# Reading a minibinder's interface with 3-dehydroquinate dehydratase

The starting design is a 92-residue minibinder that sits against bacterial 3-dehydroquinate dehydratase mainly through its third and fourth helices. The structures and binding effects described here all come from computation, not experiment.

Target: MADIAVIHGPNLNMLGKREPEIYGAMEFDQLNEAIRRMGEQLGHNVQIFQSNHEGAIVDYIQGLSGKSNAIVINPGAFTHTSIAIRDALLAVGIPVIEVHMSNIHKREKFRTKSYICDIALGSIIGFGAQSYLLALAALSGVLGGQKQ

Starting binder: SEKEFEKILLEKIEKAEEGDPEAFDELFSFIEENKDEVKKLLQNASDEVADRILSKLGKVLIQYILRNPLSAKEVMYYIQYLQSLVQAYAEQ

In silico complex, binder last:
Amino acid sequence: MADIAVIHGPNLNMLGKREPEIYGAMEFDQLNEAIRRMGEQLGHNVQIFQSNHEGAIVDYIQGLSGKSNAIVINPGAFTHTSIAIRDALLAVGIPVIEVHMSNIHKREKFRTKSYICDIALGSIIGFGAQSYLLALAALSGVLGGQKQ
Amino acid sequence: SEKEFEKILLEKIEKAEEGDPEAFDELFSFIEENKDEVKKLLQNASDEVADRILSKLGKVLIQYILRNPLSAKEVMYYIQYLQSLVQAYAEQ
């Protein structure tokens, strides 16, 4: 059993309320319910945090030190701009998986740069809500050790 | 044709959406045997179509994991394999 923090960056709280043709009909609460359910099925304790504010995300990450075993983060637009979030993740030293619901490599060129990807265990991009669930599954392998 | 290939891929995905191991194996083998065509399809499709296909593949893998005990290595292998279909990973 592991304690996993799932972090949503800017505007993820608007899922299902804005641009439904881009993000589909799934609402933010439904996404978080799926994340919690998958965590329970995998035997993990999941906590979920969302903020539109860079500093709040930094502060939240700092508070995970000694409490969380892993982080799943969708930094939203801060993926492409935030050295502050990158440095907070480095400072706590907690294993991180970066996720994105859409394929950022097929969008604007400025969305192909990630300040998180090189310090994360990996990135899961473009599977919609499943990106988060796949990250939880991957962390079971990393954190629970390998059983043959 | 590319349209015929897309239709076949979507049909195999649909069969595997409930996590059936035989349907999953058929889908995975099909993708592996046609990896270049799958990548071309995803790169040339509209963002809406590509996103739908990738989301469905992710769902298939999740349903398979939930129904079939996998080692940590197997989980990571399938995730990395599907991720290689994303342009950036396939190029590196």

The binder covers a largely hydrophobic patch, including target Met38, Ile124, Phe127 and Leu134, and forms a salt bridge from its Asp47 to target Lys106. Each step makes one or more swaps in the incumbent, the best binder so far, and is judged against it.

## Step 1

Q: Binder Leu42 makes a backbone hydrogen bond with target Lys106. Would swapping leucine 42 to methionine hurt binding?

A: Yes, it's predicted to hurt. Met42 finds no lasting partner and binder Asp47 loses its salt bridge. In this pose, losing both links to target Lys106 may outweigh new packing elsewhere.

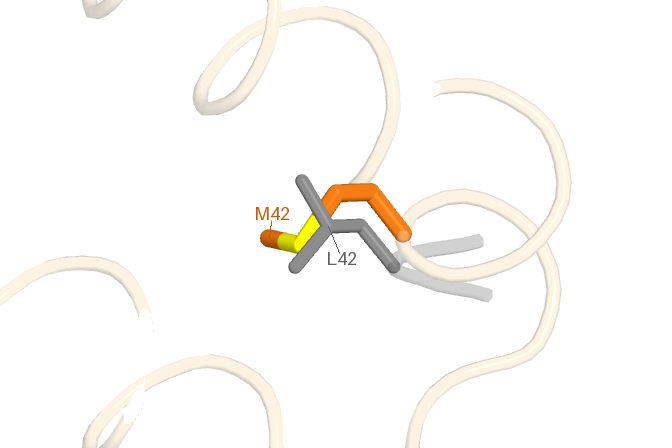
Leucine 42 to methionine, overlaid on the new pose, with old side chain gray, new orange, and no target residue (otherwise blue) near enough to draw. The close-ups each come from a single predicted structure, whose polar contacts are dashed; the description keeps to bonds found in a majority of the models.

## Step 2

Q: Binder Val75 rests on target Ala137, while Gln87 has no stable contact. What follows from valine 75 to leucine with glutamine 87 to lysine?

A: Enhanced predicted binding, making this the incumbent. Leu75 keeps the contact and Lys87 stays free. The longer leucine may fill the space over the small alanine better, but the swaps are not separated.

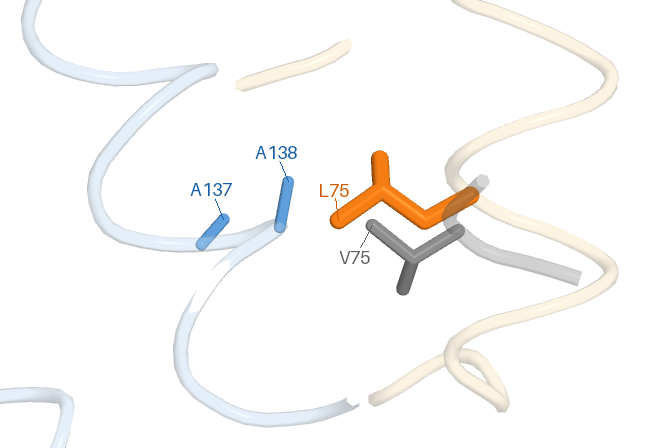
Valine 75 to leucine, beside target Ala137 and Ala138.

## Step 3

Q: Binder Leu54 lies against target Phe127, and Ser71 grazes target Lys147. Is leucine 54 to valine with serine 71 to valine positive, negative or null for affinity?

A: Strongly negative, most likely. Val54 still meets the ring, though binder Gln83 leaves it, and Val71 has no regular partner. Valine suits helices less well than leucine, but the cause is unresolved.

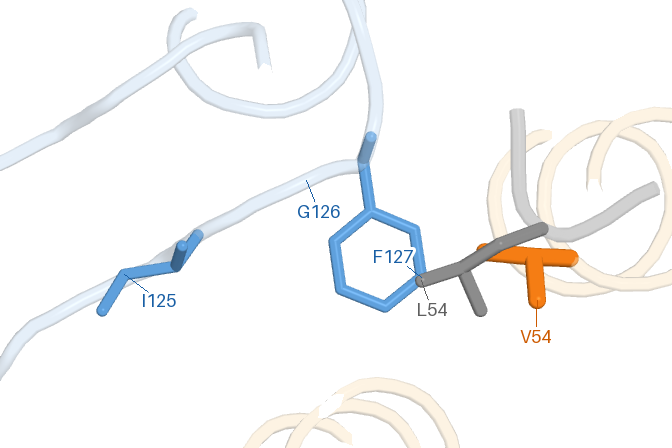
Leucine 54 to valine, beside target Ile125, Gly126 and Phe127.

## Step 4

Q: Binder Lys59 leans on target Gln130. Does lysine 59 to methionine compromise binding?

A: Yes, predicted binding is compromised. Met59 keeps the contact, while binder Gln83 changes partners. A polar tip may be preferable beside the target's glutamine.

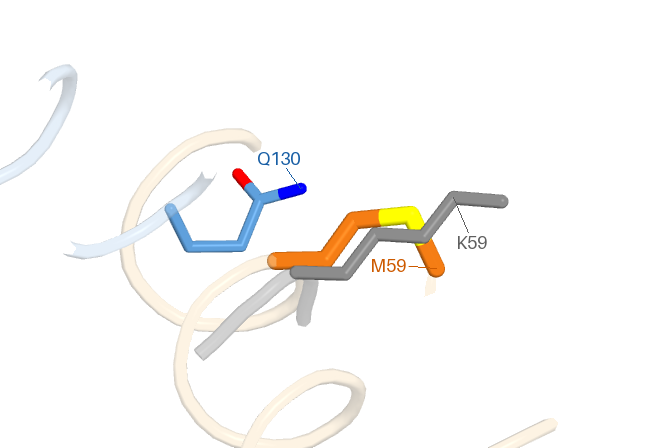
Lysine 59 to methionine, beside target Gln130.

## Step 5

Q: Binder Lys59 contacts target Gln130, and Ile65 skims target Met38 and Ala137. What is the effect of lysine 59 to glutamine with isoleucine 65 to leucine?

A: None, as modelled, so the incumbent stays. Gln59 holds its contact and Leu65 settles on target Ala137. Position 59 apparently can do without a charge.

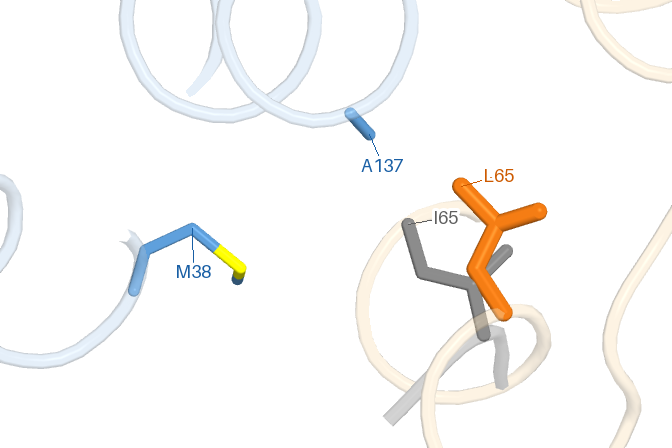
Isoleucine 65 to leucine, beside target Met38 and Ala137.

## Step 6

Q: Binder Leu75 covers target Ala137, and Ile79 covers target Ile124 and Leu134. Would leucine 75 to valine with isoleucine 79 to tryptophan hurt?

A: Yes, it's predicted to hurt badly, and no reliable bound arrangement emerges. The starting design accommodates Val75, so crowding by the large tryptophan is plausible, though not tested alone.

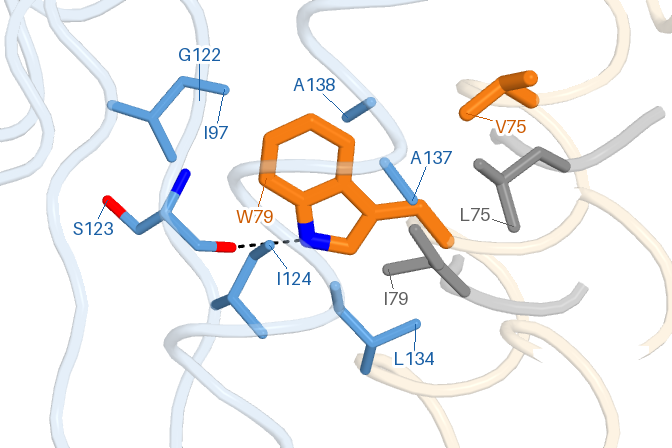
Isoleucine 79 to tryptophan and leucine 75 to valine, near target Ile124, Leu134 and Ala137.

## Step 7

Q: Binder Ser55 hydrogen-bonds to the backbone of target Phe127. How would you summarise serine 55 to leucine?

A: Sharply reduced predicted binding. Leu55 lies against that phenylalanine but has no hydroxyl to bond with, a trade that seems costly in this pose.

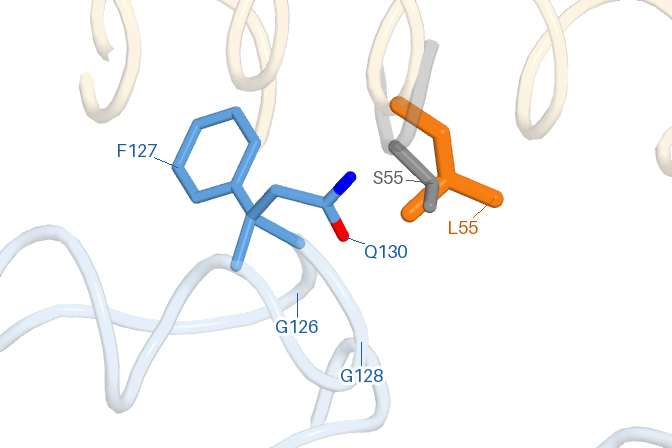
Serine 55 to leucine, beside target Gly126, Phe127, Gly128 and Gln130.

## Step 8

Q: Binder Ile62 nestles among target Met38, Leu133 and Leu134. How does isoleucine 62 to tyrosine rate for affinity?

A: Very negative, most likely, with the binder's placement left uncertain. A rigid ring with a polar tip probably cannot fit this tight hydrophobic spot.

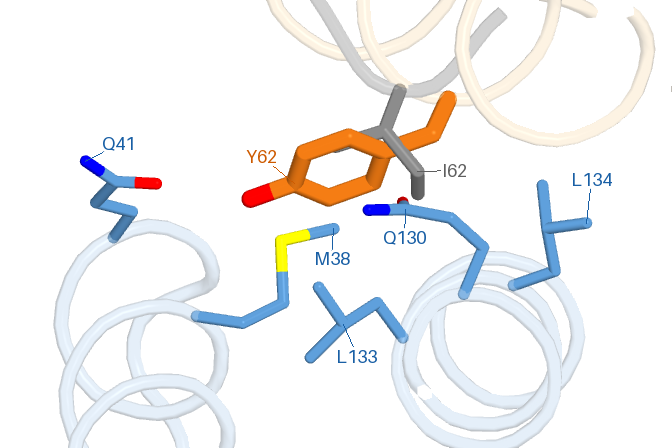
Isoleucine 62 to tyrosine, among target Met38, Leu133 and Leu134.

## Step 9

Q: With binder Ile62 in that same spot, does isoleucine 62 to valine compromise binding?

A: It doesn't; it's predicted to strengthen it, and Val62 joins the incumbent. It keeps all three partners, while binder Asp47 gains packing and Tyr89 a hydrogen bond at target Lys106. Shedding one carbon may let the binder seat more comfortably.

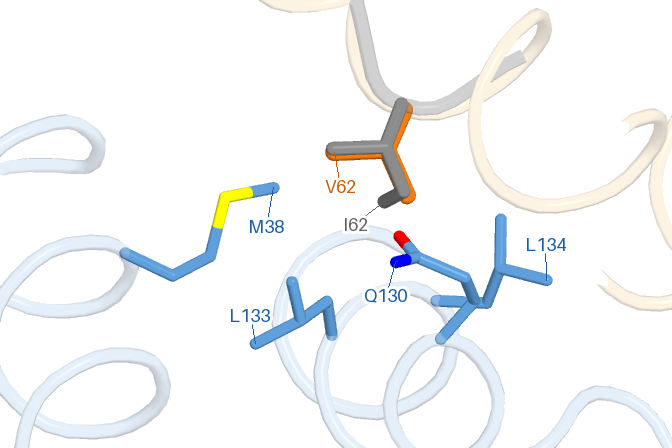
Isoleucine 62 to valine, among target Met38, Leu133 and Leu134.

## Step 10

Q: Binder Leu61 presses on target Leu134. What word describes leucine 61 to alanine?

A: Decline, and a steep one in the prediction, which yields no trustworthy complex. Alanine is probably too short to cover the target's leucine.

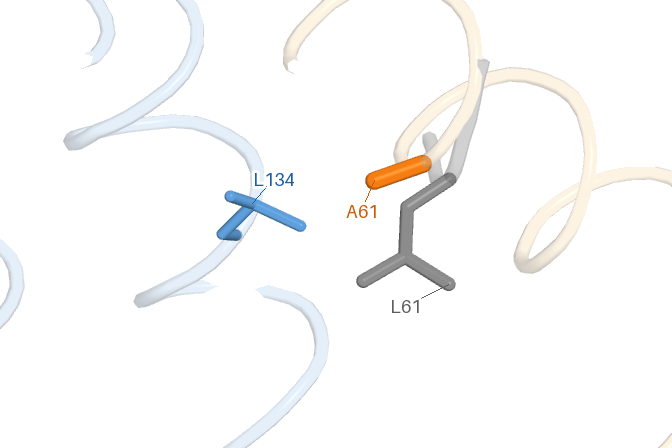
Leucine 61 to alanine, overlaid on the earlier pose beside target Leu134.

## Step 11

Q: Binder Leu66 meets target Met38 and Gln41, and Leu82 meets target Phe127. Would leucine 66 to asparagine with leucine 82 to tryptophan hurt?

A: Yes, it's predicted to hurt severely, with no dependable docking. Asparagine gives up hydrophobic contact and tryptophan adds bulk; either could be responsible.

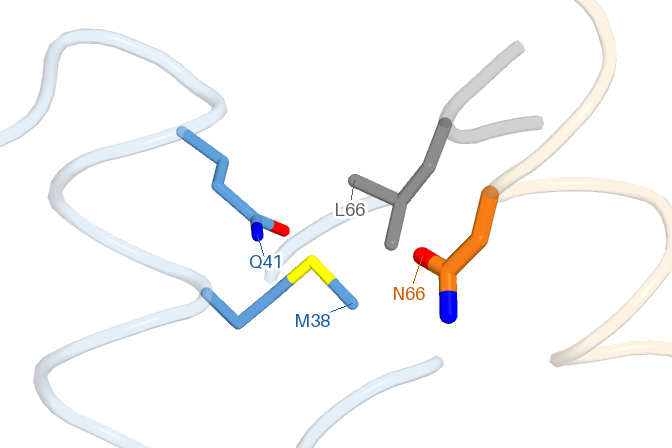
Leucine 66 to asparagine, beside target Met38 and Gln41.

## Step 12

Q: Binder Lys59 touches target Gln130, Ile79 touches target Ile124 and Leu134, and Tyr89 bonds to target Lys106. What follows from lysine 59 to asparagine, isoleucine 79 to serine and tyrosine 89 to glutamine?

A: Greatly reduced predicted binding. Asn59 retains its contact, but Ser79 and Gln89 only brush the target. Serine may leave a hydrophobic gap, though no swap can be singled out.

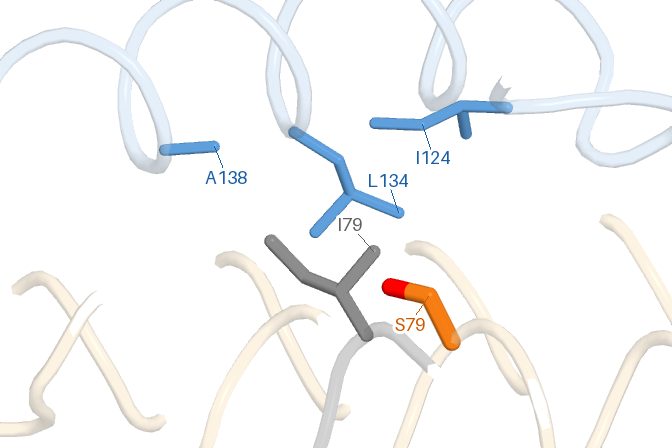
Isoleucine 79 to serine, near target Ile124, Leu134 and Ala138.

## Step 13

Q: Binder Ser55 bonds to target Phe127, and Val62 sits among target Met38, Leu133 and Leu134. How does serine 55 to lysine with valine 62 to histidine rate?

A: Heavily negative, most likely, and no convincing pose results. Histidine may misfit as tyrosine seems to, but losing the serine could also matter.

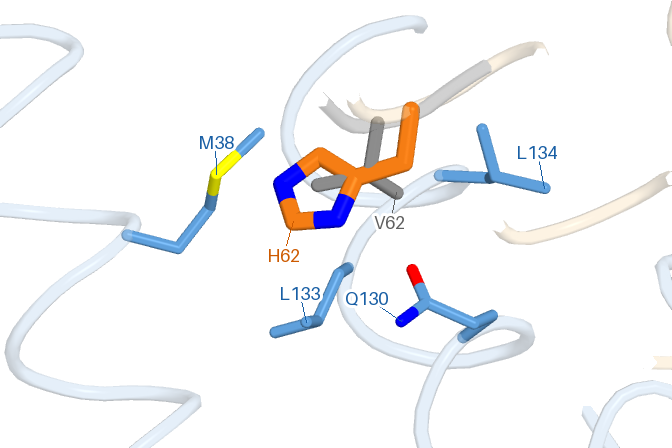
Valine 62 to histidine, among target Met38, Leu133 and Leu134.

## Step 14

Q: Binder Leu54 now only skims target Gly126 and Phe127, while Ala72 rests on target Gly141. Does leucine 54 to glycine with alanine 72 to phenylalanine compromise binding?

A: It doesn't; predicted binding strengthens, and both swaps enter the incumbent. Gly54 remains marginal, while Phe72 reaches target Leu121, Ala138 and Val142. The ring plausibly fills unused hydrophobic space, though its effect is not isolated.

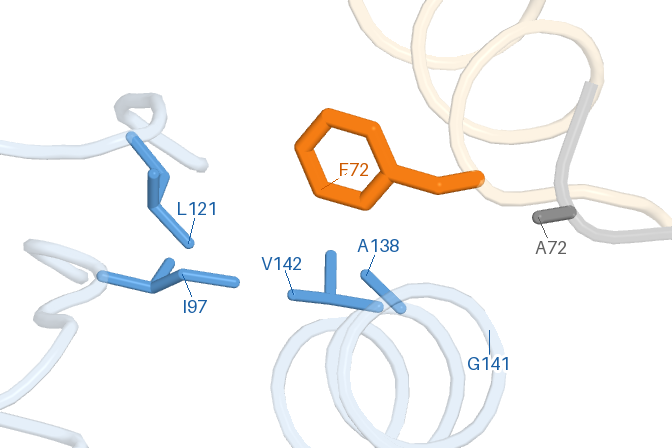
Alanine 72 to phenylalanine, among target Leu121, Ala138, Gly141 and Val142.

## Step 15

Q: Binder Ser55 now just grazes the target loop around Phe127, and Lys59 contacts target Gln130. What is the effect of serine 55 to isoleucine with lysine 59 to histidine?

A: None is predicted, and the incumbent stands. Both contact patterns persist. Here the serine has no hydrogen bond to lose, which may explain the contrast with step 7.

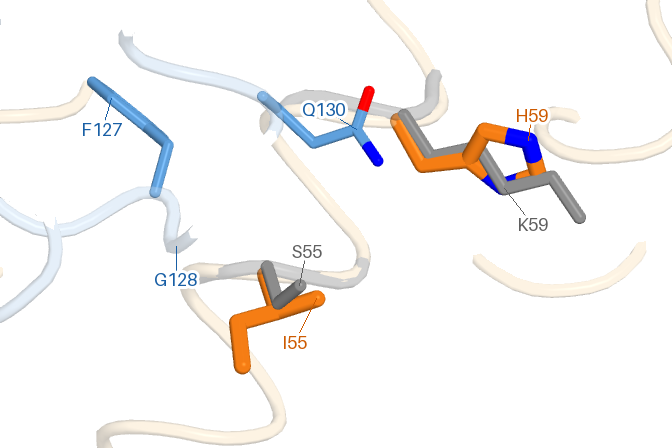
Serine 55 to isoleucine and lysine 59 to histidine, near target Phe127, Gly128 and Gln130.

## Step 16

Q: Binder Asp51 lightly touches target Ser102 and Asn103. Would aspartate 51 to glutamate hurt?

A: No, likely no real effect, so the swap is dropped. Glu51 keeps the charge and only brushes target Ser102, suggesting a peripheral position.

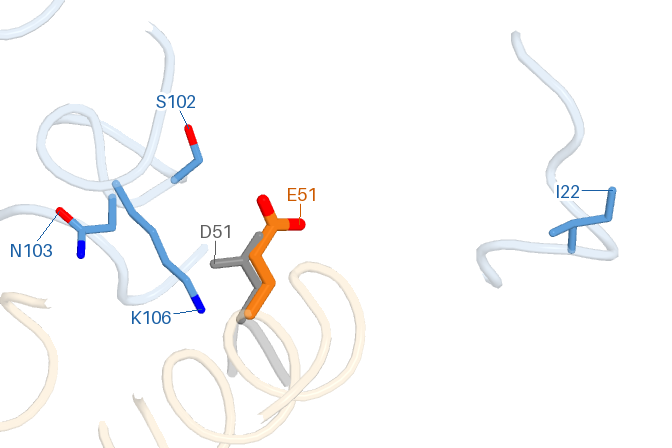
Aspartate 51 to glutamate, near target Ser102, Asn103 and Lys106.

## Step 17

Q: Binder Leu42 now lacks a stable contact, Gly54 skims target Gly126 and Phe127, and Tyr89 lies on target Lys106. What follows from leucine 42 to methionine, glycine 54 to leucine and tyrosine 89 to aspartate?

A: Enhanced predicted binding, and all three are carried forward. Leu54 packs against both loop residues, and binder Ser55 regains its hydrogen bond. Met42 and Asp89 have no lasting partners. A firmer hold on the loop may explain the gain, but the credit cannot be divided.

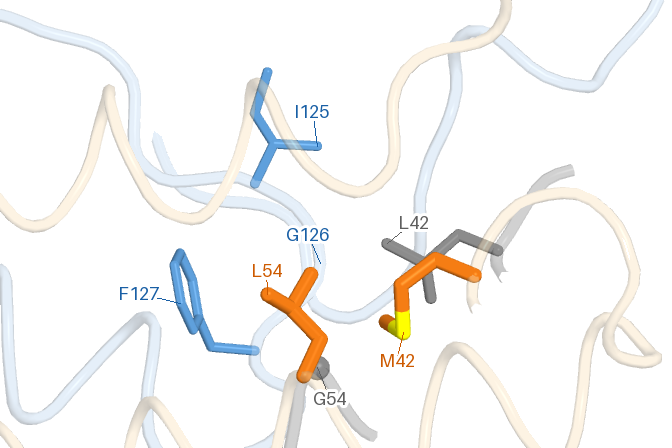
Glycine 54 to leucine and leucine 42 to methionine, with target Ile125, Gly126 and Phe127.

## Step 18

Q: Binder Glu48 has no regular contact, and Leu54 covers target Gly126 and Phe127. How does glutamate 48 to methionine with leucine 54 to glutamine rate?

A: Null, most likely, so neither is kept. Met48 grazes target Glu21. Gln54 preserves the packing and hydrogen-bonds to the backbone of target Ile125 and Gly126, perhaps just repaying the cost of shedding water from its amide.

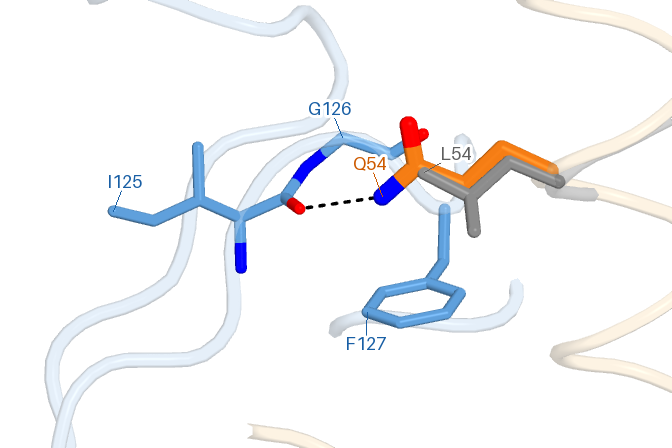
Leucine 54 to glutamine, beside target Ile125, Gly126 and Phe127.

## What the target wants

The best design comes from step 17, with a confidently modelled interface and far better predicted binding than the start. It differs by Met42, Val62, Phe72, Leu75, Lys87 and Asp89.

Final binder: SEKEFEKILLEKIEKAEEGDPEAFDELFSFIEENKDEVKKLMQNASDEVADRILSKLGKVLVQYILRNPLSFKELMYYIQYLQSLVKADAEQ

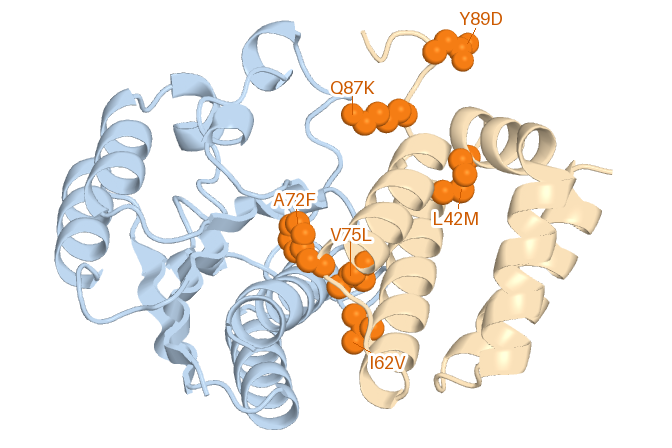
The final complex, with target pale blue, binder pale orange and changed side chains as orange spheres.

The predictions favor well-fitted hydrophobic side chains over the target's helices: leucine at binder 61 on Leu134, a compact valine at 62 among Met38, Leu133 and Leu134, and isoleucine at 79 on Ile124 and Leu134. The favored design also has leucines at 66, 75 and 82, and phenylalanine at 72 reaching target Leu121 and Val142.

Around this core, they favor keeping binder Ser55 and Gln83 bonded to the target's backbone, and Asp47 paired with target Lys106. Binder 59 seems to suit a longer polar residue, while 54 accepts leucine or glutamine.

They disfavor rings at binder 62, alanine at 61 and methionine at 59. Tryptophan at 79 or 82, serine at 79 and asparagine at 66 also look risky, although each appears only alongside other swaps.